# Reshaping a nanobody against a DUF6911 family protein

The target is a DUF6911 family protein from Xanthomonas, and the sequence may be one domain of it: MSIIEEKMIKLGGYILSKDGEREQLTVLPNPSLSDVENYIDALSLSSGALSAWIDPKPEIGPYDLRLHAECGRFIIMLCKYMEDGDHEVDDILNTEAEKRTTEILGKPYYESSVTRNIDLIKMCFSDFLKKGNISPENLVTDW

The binder is a nanobody, numbered here simply by position along its chain, and it starts as: QVQLQESGGGLVQPGGSLRLSCAASGTTLNTNLNGWYRQAPGKERELVASIFSSSITGYAESVEGRFTISRDNVKNTLYLQMNSLKPEDTAMYYCRDMTTNSWGQGTQVTVSS

The two are predicted to dock like this:
Amino acid sequence: MSIIEEKMIKLGGYILSKDGEREQLTVLPNPSLSDVENYIDALSLSSGALSAWIDPKPEIGPYDLRLHAECGRFIIMLCKYMEDGDHEVDDILNTEAEKRTTEILGKPYYESSVTRNIDLIKMCFSDFLKKGNISPENLVTDW
Amino acid sequence: QVQLQESGGGLVQPGGSLRLSCAASGTTLNTNLNGWYRQAPGKERELVASIFSSSITGYAESVEGRFTISRDNVKNTLYLQMNSLKPEDTAMYYCRDMTTNSWGQGTQVTVSS
Repeated sequence: MSIIEEKMIKLGGYILSKDGEREQLTVLPNPSLSDVENYIDALSLSSGALSAWIDPKPEIGPYDLRLHAECGRFIIMLCKYMEDGDHEVDDILNTEAEKRTTEILGKPYYESSVTRNIDLIKMCFSDFLKKGNISPENLVTDW
Repeated sequence: QVQLQESGGGLVQPGGSLRLSCAASGTTLNTNLNGWYRQAPGKERELVASIFSSSITGYAESVEGRFTISRDNVKNTLYLQMNSLKPEDTAMYYCRDMTTNSWGQGTQVTVSS
């Protein structure tokens, strides 16, 4: 009898009030596409963050897809472990364009990495969910 | 079985006000993520207001300062107060319980002189 692997994708984050107070989004294990899209829709009208992560974290490869949102502007980042034990964070929308920055949630990011395209954000999370029954090799191949 | 029923739409002059209601059964709205969407003729459906737990609300830029989302947990009803209405607010308005992924059937809002 094979042992069922305990790895799963979890979804969570926070929404900011107008006063800057953070309220946590309920952490959802094994989220559906609708769960992801609903959280992204809510963040499109507010500010905050969303993360889809693999739990427990793999030794190598992608482990966390992070979204930061502020007033309709989005940046999305992929966190992955490298073979040497370090990790790398990639702005997956970066185009090698100008090095000018803008702030999202008080942090600087390259303007070329920022988008208002909510459908692109939804597609990125959908792809991450679909590859997450989850082999580290499968998570790495698309990056 | 979740049912959402919108009401309160109608014809109103520019600058007027309307209050939309969405009565829910088969779910309890007070712990859910809820929203109002609208769809104008020839346009895609867009989210215009959302509410998460009783105190966190969000609004599309086009309606901020004019629309207010709220809910009454005793009546299990979602509201959209629409003030200073403009012709560009003309649309079919839908409530949605985003936690259960449920839609209402819609209520028409028409703003014209």

Every structure and every binding outcome described here comes from a computational prediction, not from a laboratory measurement.

1. What happens when three residues of the nanobody's second loop, CDR2, change together: Phe52 to Pro, Ser53 to Met and Ile56 to Leu? The calculation strongly disfavors this design, and the baseline stays as it was. In the baseline, Phe52 lies against the target's Ile15, Glu23 and Leu25, Ser53 hydrogen-bonds to Glu23, and Ile56 rests on Ile15, Ser17 and Glu23. With the replacements, the model no longer settles on a reliable placement, so no new contacts can be read. One likely factor is that proline and methionine cannot supply what they replace, an aromatic ring and a hydroxyl. The three changes arrive together, so none can be blamed alone.

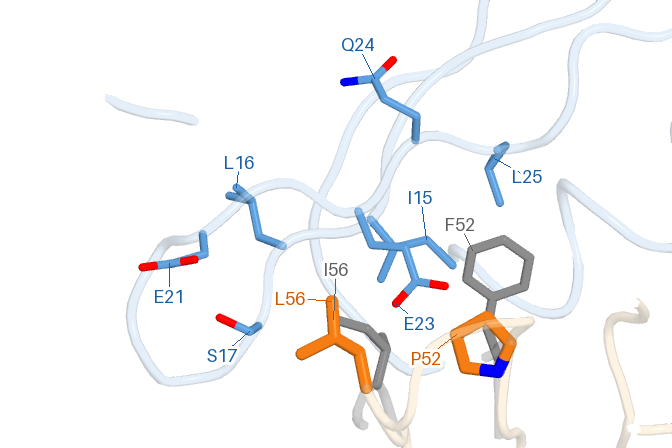
Replacements Phe52 to Pro and Ile56 to Leu near target residues Ile15, Glu23 and Leu25, with the old side chains gray, the new ones orange and the target's residues blue. These views use one predicted model apiece and draw its polar contacts as dashes; a bond that most other predictions lack is treated as absent in the text.

2. Tyr59, also in CDR2, sits at the edge of the interface, just grazing the target's Leu45. What does a larger aromatic do there, in the replacement Tyr59 to Trp? The design is predicted to bind more weakly, so the baseline is kept. The tryptophan leaves Leu45 and lies against the target's Lys18 instead. It gains a contact, yet the prediction gets worse. Perhaps the bulkier ring fits this edge less comfortably, though the contacts alone do not show why.

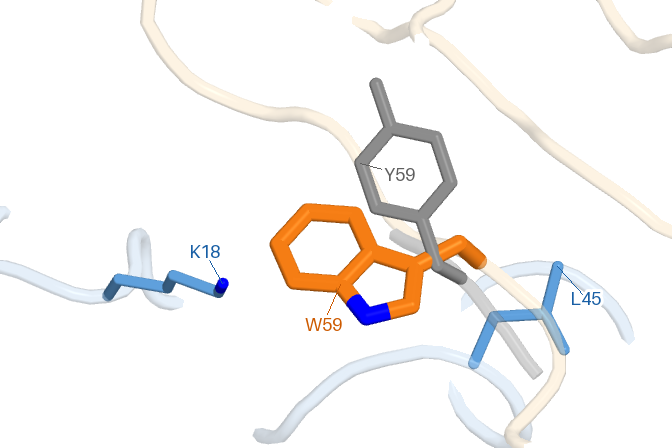
Replacement Tyr59 to Trp, with target residues Lys18 and Leu45.

3. Now one replacement falls in CDR2 and another in CDR3: Ser53 to Tyr and Met98 to Asn. Does the target accept both? By the model, this design is far less likely to bind, and the baseline remains. Ser53 had its hydrogen bond to the target's Glu23. Met98 had two links to Asn38, a hydrogen bond from its own backbone and packing by its side chain. Neither new residue is placed reliably. Asparagine is shorter and more polar than methionine, which may cost packing on Asn38, but the tyrosine could equally be at fault.

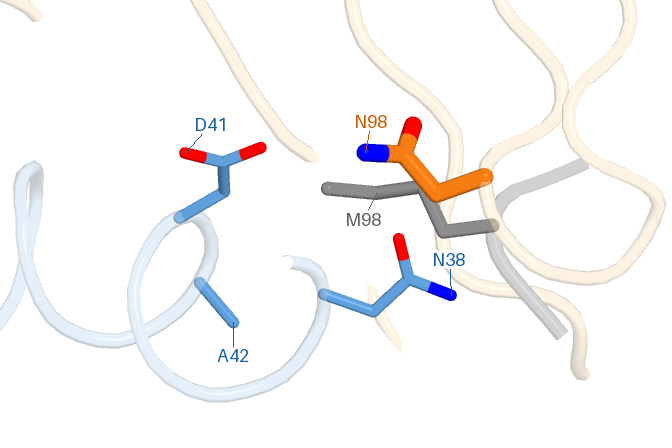
Replacement Met98 to Asn, with target residues Asn38, Asp41 and Ala42.

4. Leu33 in CDR1 rests on the target's Ala42. What if it becomes acidic, Leu33 to Asp, while Tyr59 becomes Met? The calculation strongly disfavors the pair, and the baseline does not move. Once again the predicted placement is too uncertain to give new contacts. A plausible reason is that aspartate puts a charge where a greasy side chain had met a small nonpolar one. The loss of the Tyr59 ring may also contribute, and this design cannot separate the two.

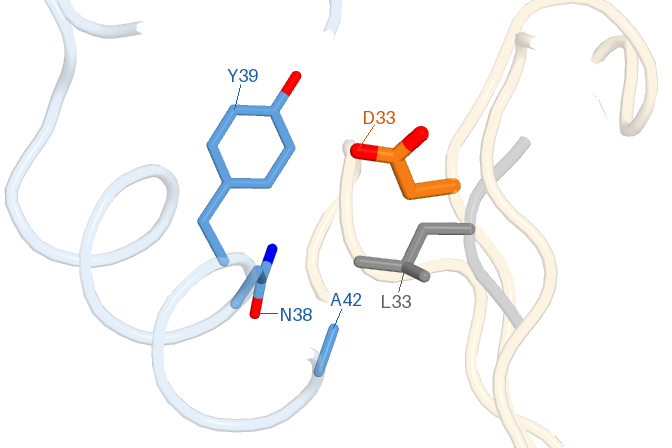
Replacement Leu33 to Asp, with target residues Asn38, Tyr39 and Ala42.

5. Two asparagines in CDR1 have no steady contact with the target. Suppose they change, Asn32 to Gln and Asn34 to Ala, along with Phe52 to Val in CDR2. Is that better or worse? This design is predicted to bind more tightly, and it becomes the new baseline. Gln32 now hydrogen-bonds to the backbone of the target's Gln24 and Thr26 and to the Thr26 side chain, and it packs on Leu25 and Thr26. Ala34 still touches nothing steadily. Val52 keeps Ile15 and Glu23 but gives up Leu25, while Ser53 adds packing on Glu23. The longer, polar glutamine probably helps by reaching a stretch its predecessor did not, although the three changes are not tested separately.

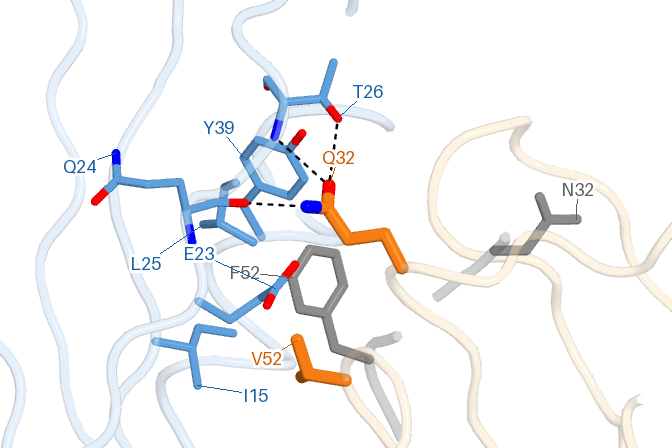
Replacements Asn32 to Gln and Phe52 to Val, with target residues Ile15, Glu23, Gln24, Leu25, Thr26 and Tyr39.

6. Asn101 in CDR3 hydrogen-bonds to the target's Asp35 and Asn38, and Ser50 in CDR2 lightly touches Ala42 and Leu45. How does the new baseline take Ser50 to Asp together with Asn101 to Gln? Badly: the model rates this design far less likely to bind, and the baseline holds. No reliable placement emerges. Aspartate brings a negative charge beside two nonpolar target residues, a poor match in principle. Glutamine keeps the amide of asparagine but is longer, and its share of the loss is unknown.

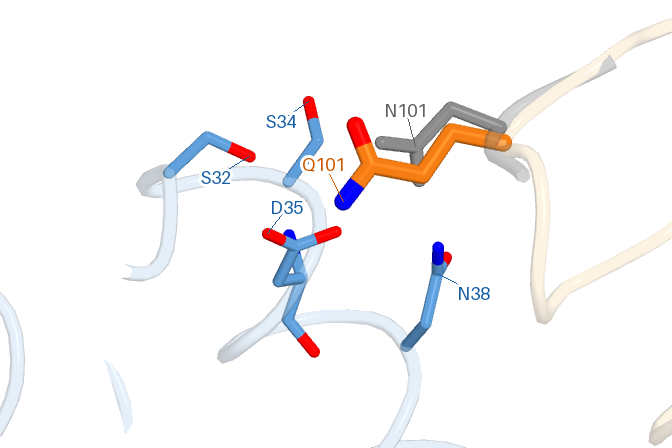
Replacement Asn101 to Gln, the variant laid onto the earlier design's pose, with target residues Ser32, Ser34, Asp35 and Asn38.

7. The same two positions can be asked a different question: what if Ser50 becomes small and nonpolar, Ser50 to Ala, and Asn101 becomes large and aromatic, Asn101 to Trp? The result is again strongly disfavored by the calculation, and the baseline is unchanged. Ala50 still brushes Leu45 but no longer Ala42. Trp101 makes no steady contact, so the hydrogen bonds to the target's Asp35 and Asn38 are gone. Tryptophan lacks the amide that asparagine offers, which probably matters here, though both replacements are present.

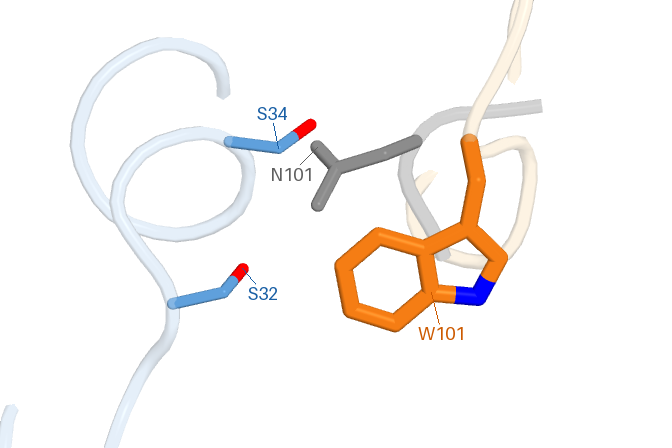
Replacement Asn101 to Trp, the old binder laid onto the new pose, with target residues Ser32 and Ser34.

8. In the current baseline, Leu33 packs on the target's Tyr39 and Ala42, and Met98 on Asn38. Can both become acidic, Leu33 to Asp and Met98 to Asp? By the model, such a design is far less likely to bind, and it is set aside. The placement is unreliable, so the old contacts cannot be traced into the new design. Two negative charges replace two nonpolar side chains close to a helix that already carries the acidic Asp35 and Asp41, and repulsion is a reasonable suspicion.

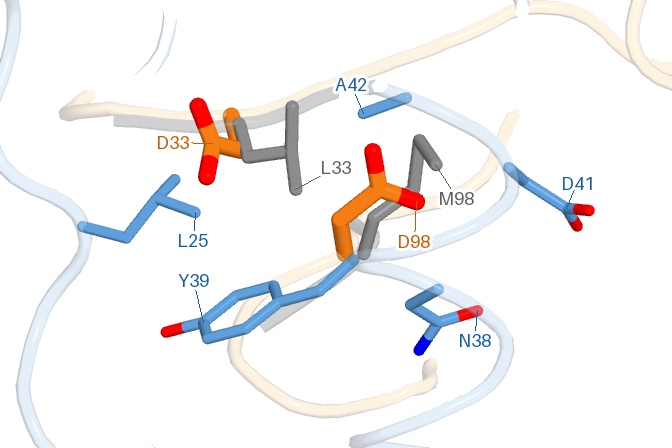
Replacements Leu33 to Asp and Met98 to Asp, the variant laid onto the earlier design's pose, with target residues Leu25, Asn38, Tyr39, Asp41 and Ala42.

9. Would more greasy surface in CDR2 help? Here Val52 to Ile comes with Gly58 to Leu, at a position that only grazes the target's Leu45. The calculation strongly disfavors the design, and the baseline stays. Yet Leu58 packs on Ile15, Ala42, Leu45 and Ser46, and Asn101 adds packing on Ser34. Against that, Ile52 keeps Ile15 but loses Glu23, and Ser53 stops packing on Glu23. The added bulk may disturb the loop's fit near Glu23, but the two replacements are not separated here.

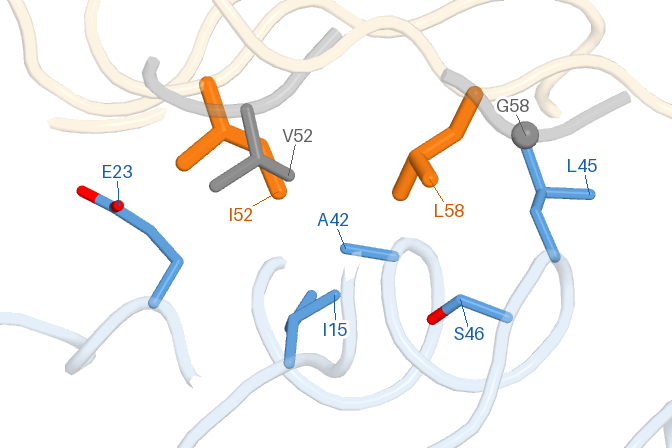
Replacements Gly58 to Leu and Val52 to Ile, with target residues Ile15, Glu23, Ala42, Leu45 and Ser46.

10. Three contact residues now turn more polar: Leu33 to His, Met98 to Ser and Asn101 to His. Do new hydrogen bonds make up for what is lost? The design is predicted to bind more weakly, and the baseline is retained. His33 does hydrogen-bond to the target's Asn38, side chain and backbone, and packs on Asn38 and Ala42. But Ser98 keeps only packing on Asn38, and His101 merely skims Ser32 and Ser34, losing Asp35 and Asn38. Elsewhere, Gln32 loses the Gln24 backbone, Val52 loses Glu23 and Arg96 loses its hydrogen bond to Asn38. The gains at one position seem not to cover losses spread over several.

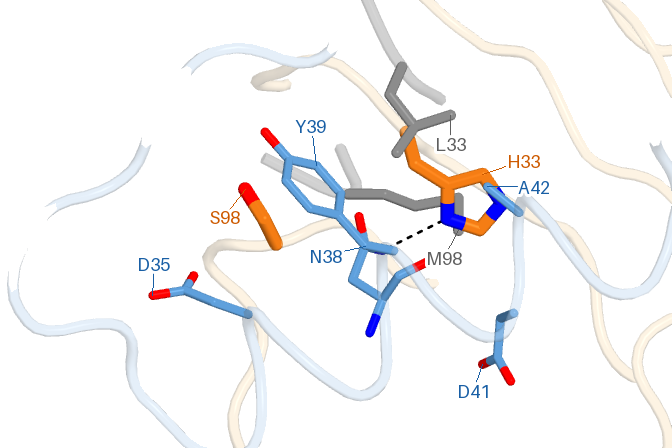
Replacements Leu33 to His and Met98 to Ser, with target residues Asp35, Asn38, Tyr39, Asp41 and Ala42.

11. What does Val52 to Ile do on its own? Very little: the calculation places this design about level with the baseline, which is therefore kept. Ile52 packs on the target's Ile15 and Glu23, just as Val52 does. The two side chains are both nonpolar and differ little in size, which fits the near tie. Since isoleucine is tolerated here, the heavy loss seen when it came with Gly58 to Leu points toward Leu58, or toward the pairing.

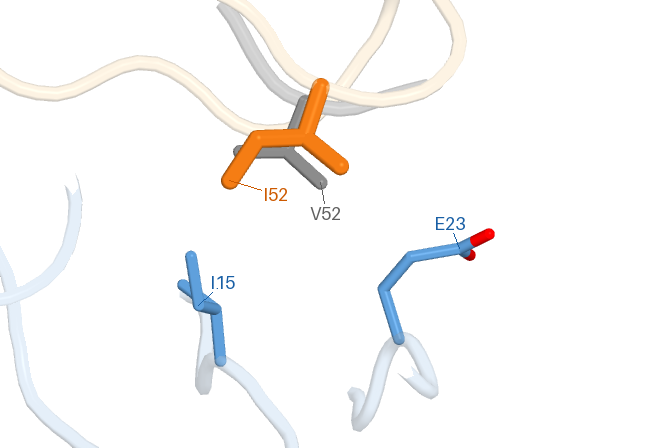
Replacement Val52 to Ile, with target residues Ile15 and Glu23.

12. Gly58 is tried with another bulky residue, Gly58 to Ile, while in CDR3 Arg96, which hydrogen-bonds to the target's Asn38, changes to Gln. Is the pair accepted? The model considers it far less likely to bind, and the baseline is not replaced. Neither new side chain has a dependable position. Glycine has no side chain, so a branched one may simply need room that is not there. Whether Gln96 adds to the damage cannot be told from this design.

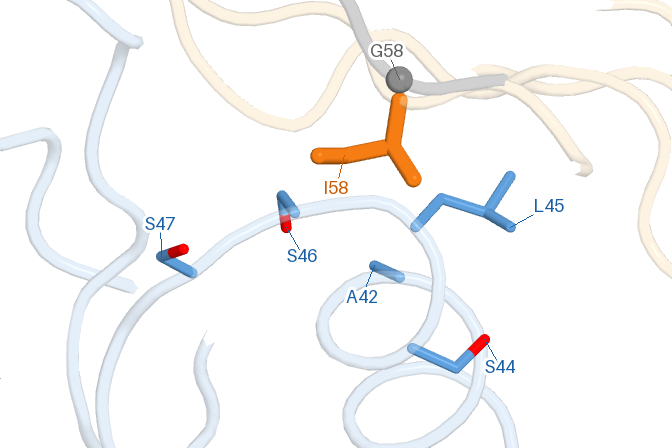
Replacement Gly58 to Ile, the variant laid onto the earlier design's pose, with target residues Ala42, Ser44, Leu45, Ser46 and Ser47.

13. If Arg96 loses its charge altogether, Arg96 to Ile, what follows? The design is favored by the calculation and becomes the new baseline. This is surprising from the contacts, because the hydrogen bond to the target's Asn38 disappears and Ile96 only grazes that residue. No listed contact is gained in return, so the contacts do not explain the improvement. What the result does suggest is that this hydrogen bond is dispensable.

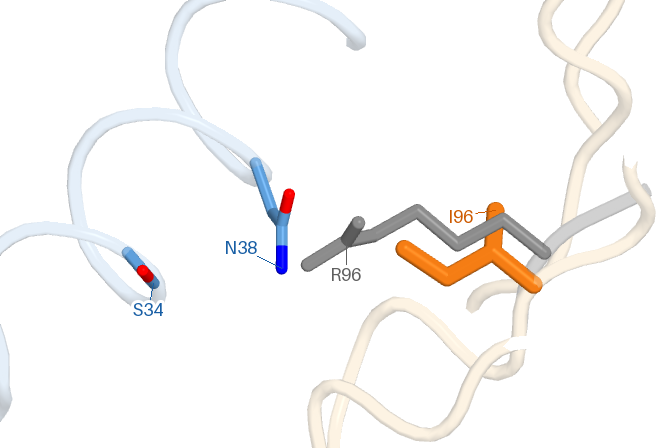
Replacement Arg96 to Ile, with target residues Ser34 and Asn38.

14. With Ile96 in place, how does an acidic residue fare there, Ile96 to Asp, combined with Tyr59 to Trp? The calculation strongly disfavors the design, and the baseline stands. The new side chains have no trustworthy placement. A negative charge facing the target's helix, with Asp35 and Asp41 nearby, is a likely burden. Trp59 was already predicted to weaken binding by itself, so it may share the blame.

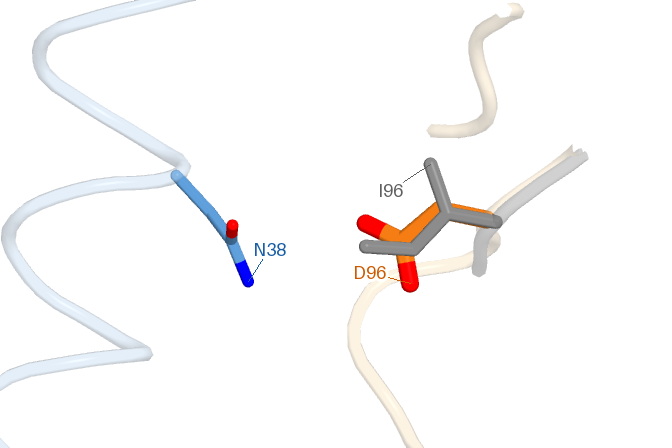
Replacement Ile96 to Asp, the variant laid onto the earlier design's pose, with target residue Asn38.

15. Position 52 began as phenylalanine and is now valine. What if the ring returns, Val52 to Phe? The model finds this design about as likely to bind as the baseline, and the baseline is kept. Phe52 packs on the target's Ile15, Glu23, Gln24 and Leu25, a wider reach than valine's. At the same time, Ser53 loses its hydrogen bond to Glu23. The gain and the loss may roughly cancel.

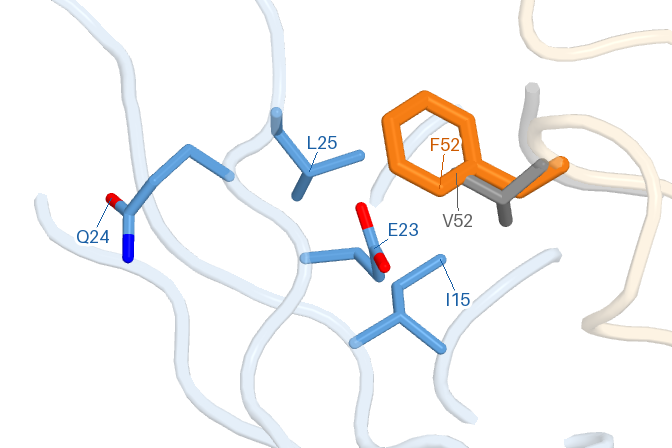
Replacement Val52 to Phe, with target residues Ile15, Glu23, Gln24 and Leu25.

16. Finally for position 50, consider a large aromatic, Ser50 to Phe, while Ile96 goes back to Arg. What does the target make of it? This design is predicted to bind more tightly, and it takes over as the baseline. Phe50 packs on the target's Ile15, Ala42, Leu45 and Ser46, where serine only brushed Ala42 and Leu45. Arg96 lightly touches Ser34 and Asn38 without regaining its hydrogen bond. Around Glu23 the partners change: Gln32 and Ser54 now hydrogen-bond to it, Ser54 through both side chain and backbone, while Ser53 lets go and Val52 no longer packs on Ile15. A nonpolar ring suits the nonpolar residues it covers, which probably helps, though Arg96 changes in the same design.

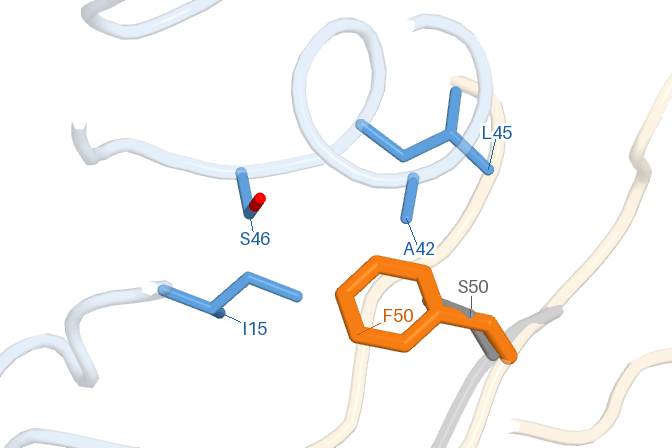
Replacement Ser50 to Phe, with target residues Ile15, Ala42, Leu45 and Ser46.

That last design is the best overall, and it is predicted to bind far more tightly than the start. It differs from the start by Asn32 to Gln, Asn34 to Ala, Ser50 to Phe and Phe52 to Val, with Arg96 back in its original place: QVQLQESGGGLVQPGGSLRLSCAASGTTLNTQLAGWYRQAPGKERELVAFIVSSSITGYAESVEGRFTISRDNVKNTLYLQMNSLKPEDTAMYYCRDMTTNSWGQGTQVTVSS

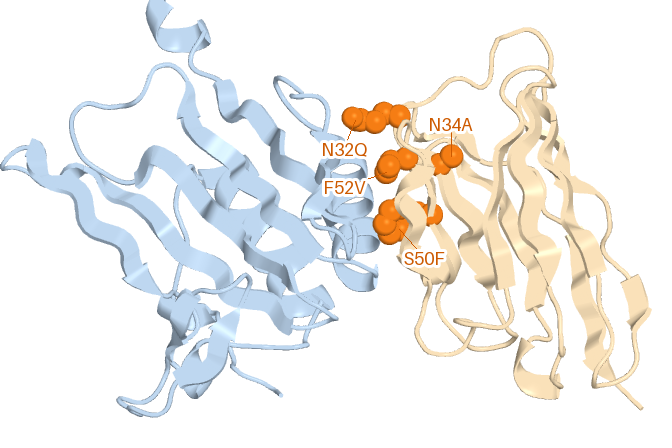
The whole final complex, target pale blue and binder pale orange, with the side chains that differ from the start shown as orange spheres.

What, then, does this target want from a binder? The predictions favor a nonpolar center flanked by well-placed polar contacts. At the center, Phe50 covers the target's Ile15, Ala42, Leu45 and Ser46, and Leu33 packs on Tyr39 and Ala42. Both positions appear to call for nonpolar side chains, large at 50. Aspartate fares badly at each, though always in company with another change.

Along the target's strand and the loop after it, the predictions favor a long polar residue at 32, where glutamine reaches Glu23, Gln24, Leu25 and Thr26. Position 52 is forgiving: valine, isoleucine and phenylalanine score about alike in the later designs, whereas proline appears only in a failed combination. Serines 53 and 54 can each serve Glu23, and the hydrogen bond can pass from one to the other.

On the helix, Asn101 holds Asp35 and Asn38, and every design that replaces it is predicted to do worse, always alongside other changes. Met98 also looks worth keeping for its packing and backbone hydrogen bond to Asn38. Position 96 is less clear: isoleucine improves on arginine when tested alone, yet arginine returns in the best design.

What the predictions advise against is acidic side chains facing this helix, bulk at Gly58, and tryptophan at Tyr59, the only one of these three tested on its own. Extra contact is no guarantee either, since Leu58 and Trp59 both gain some and still fall behind.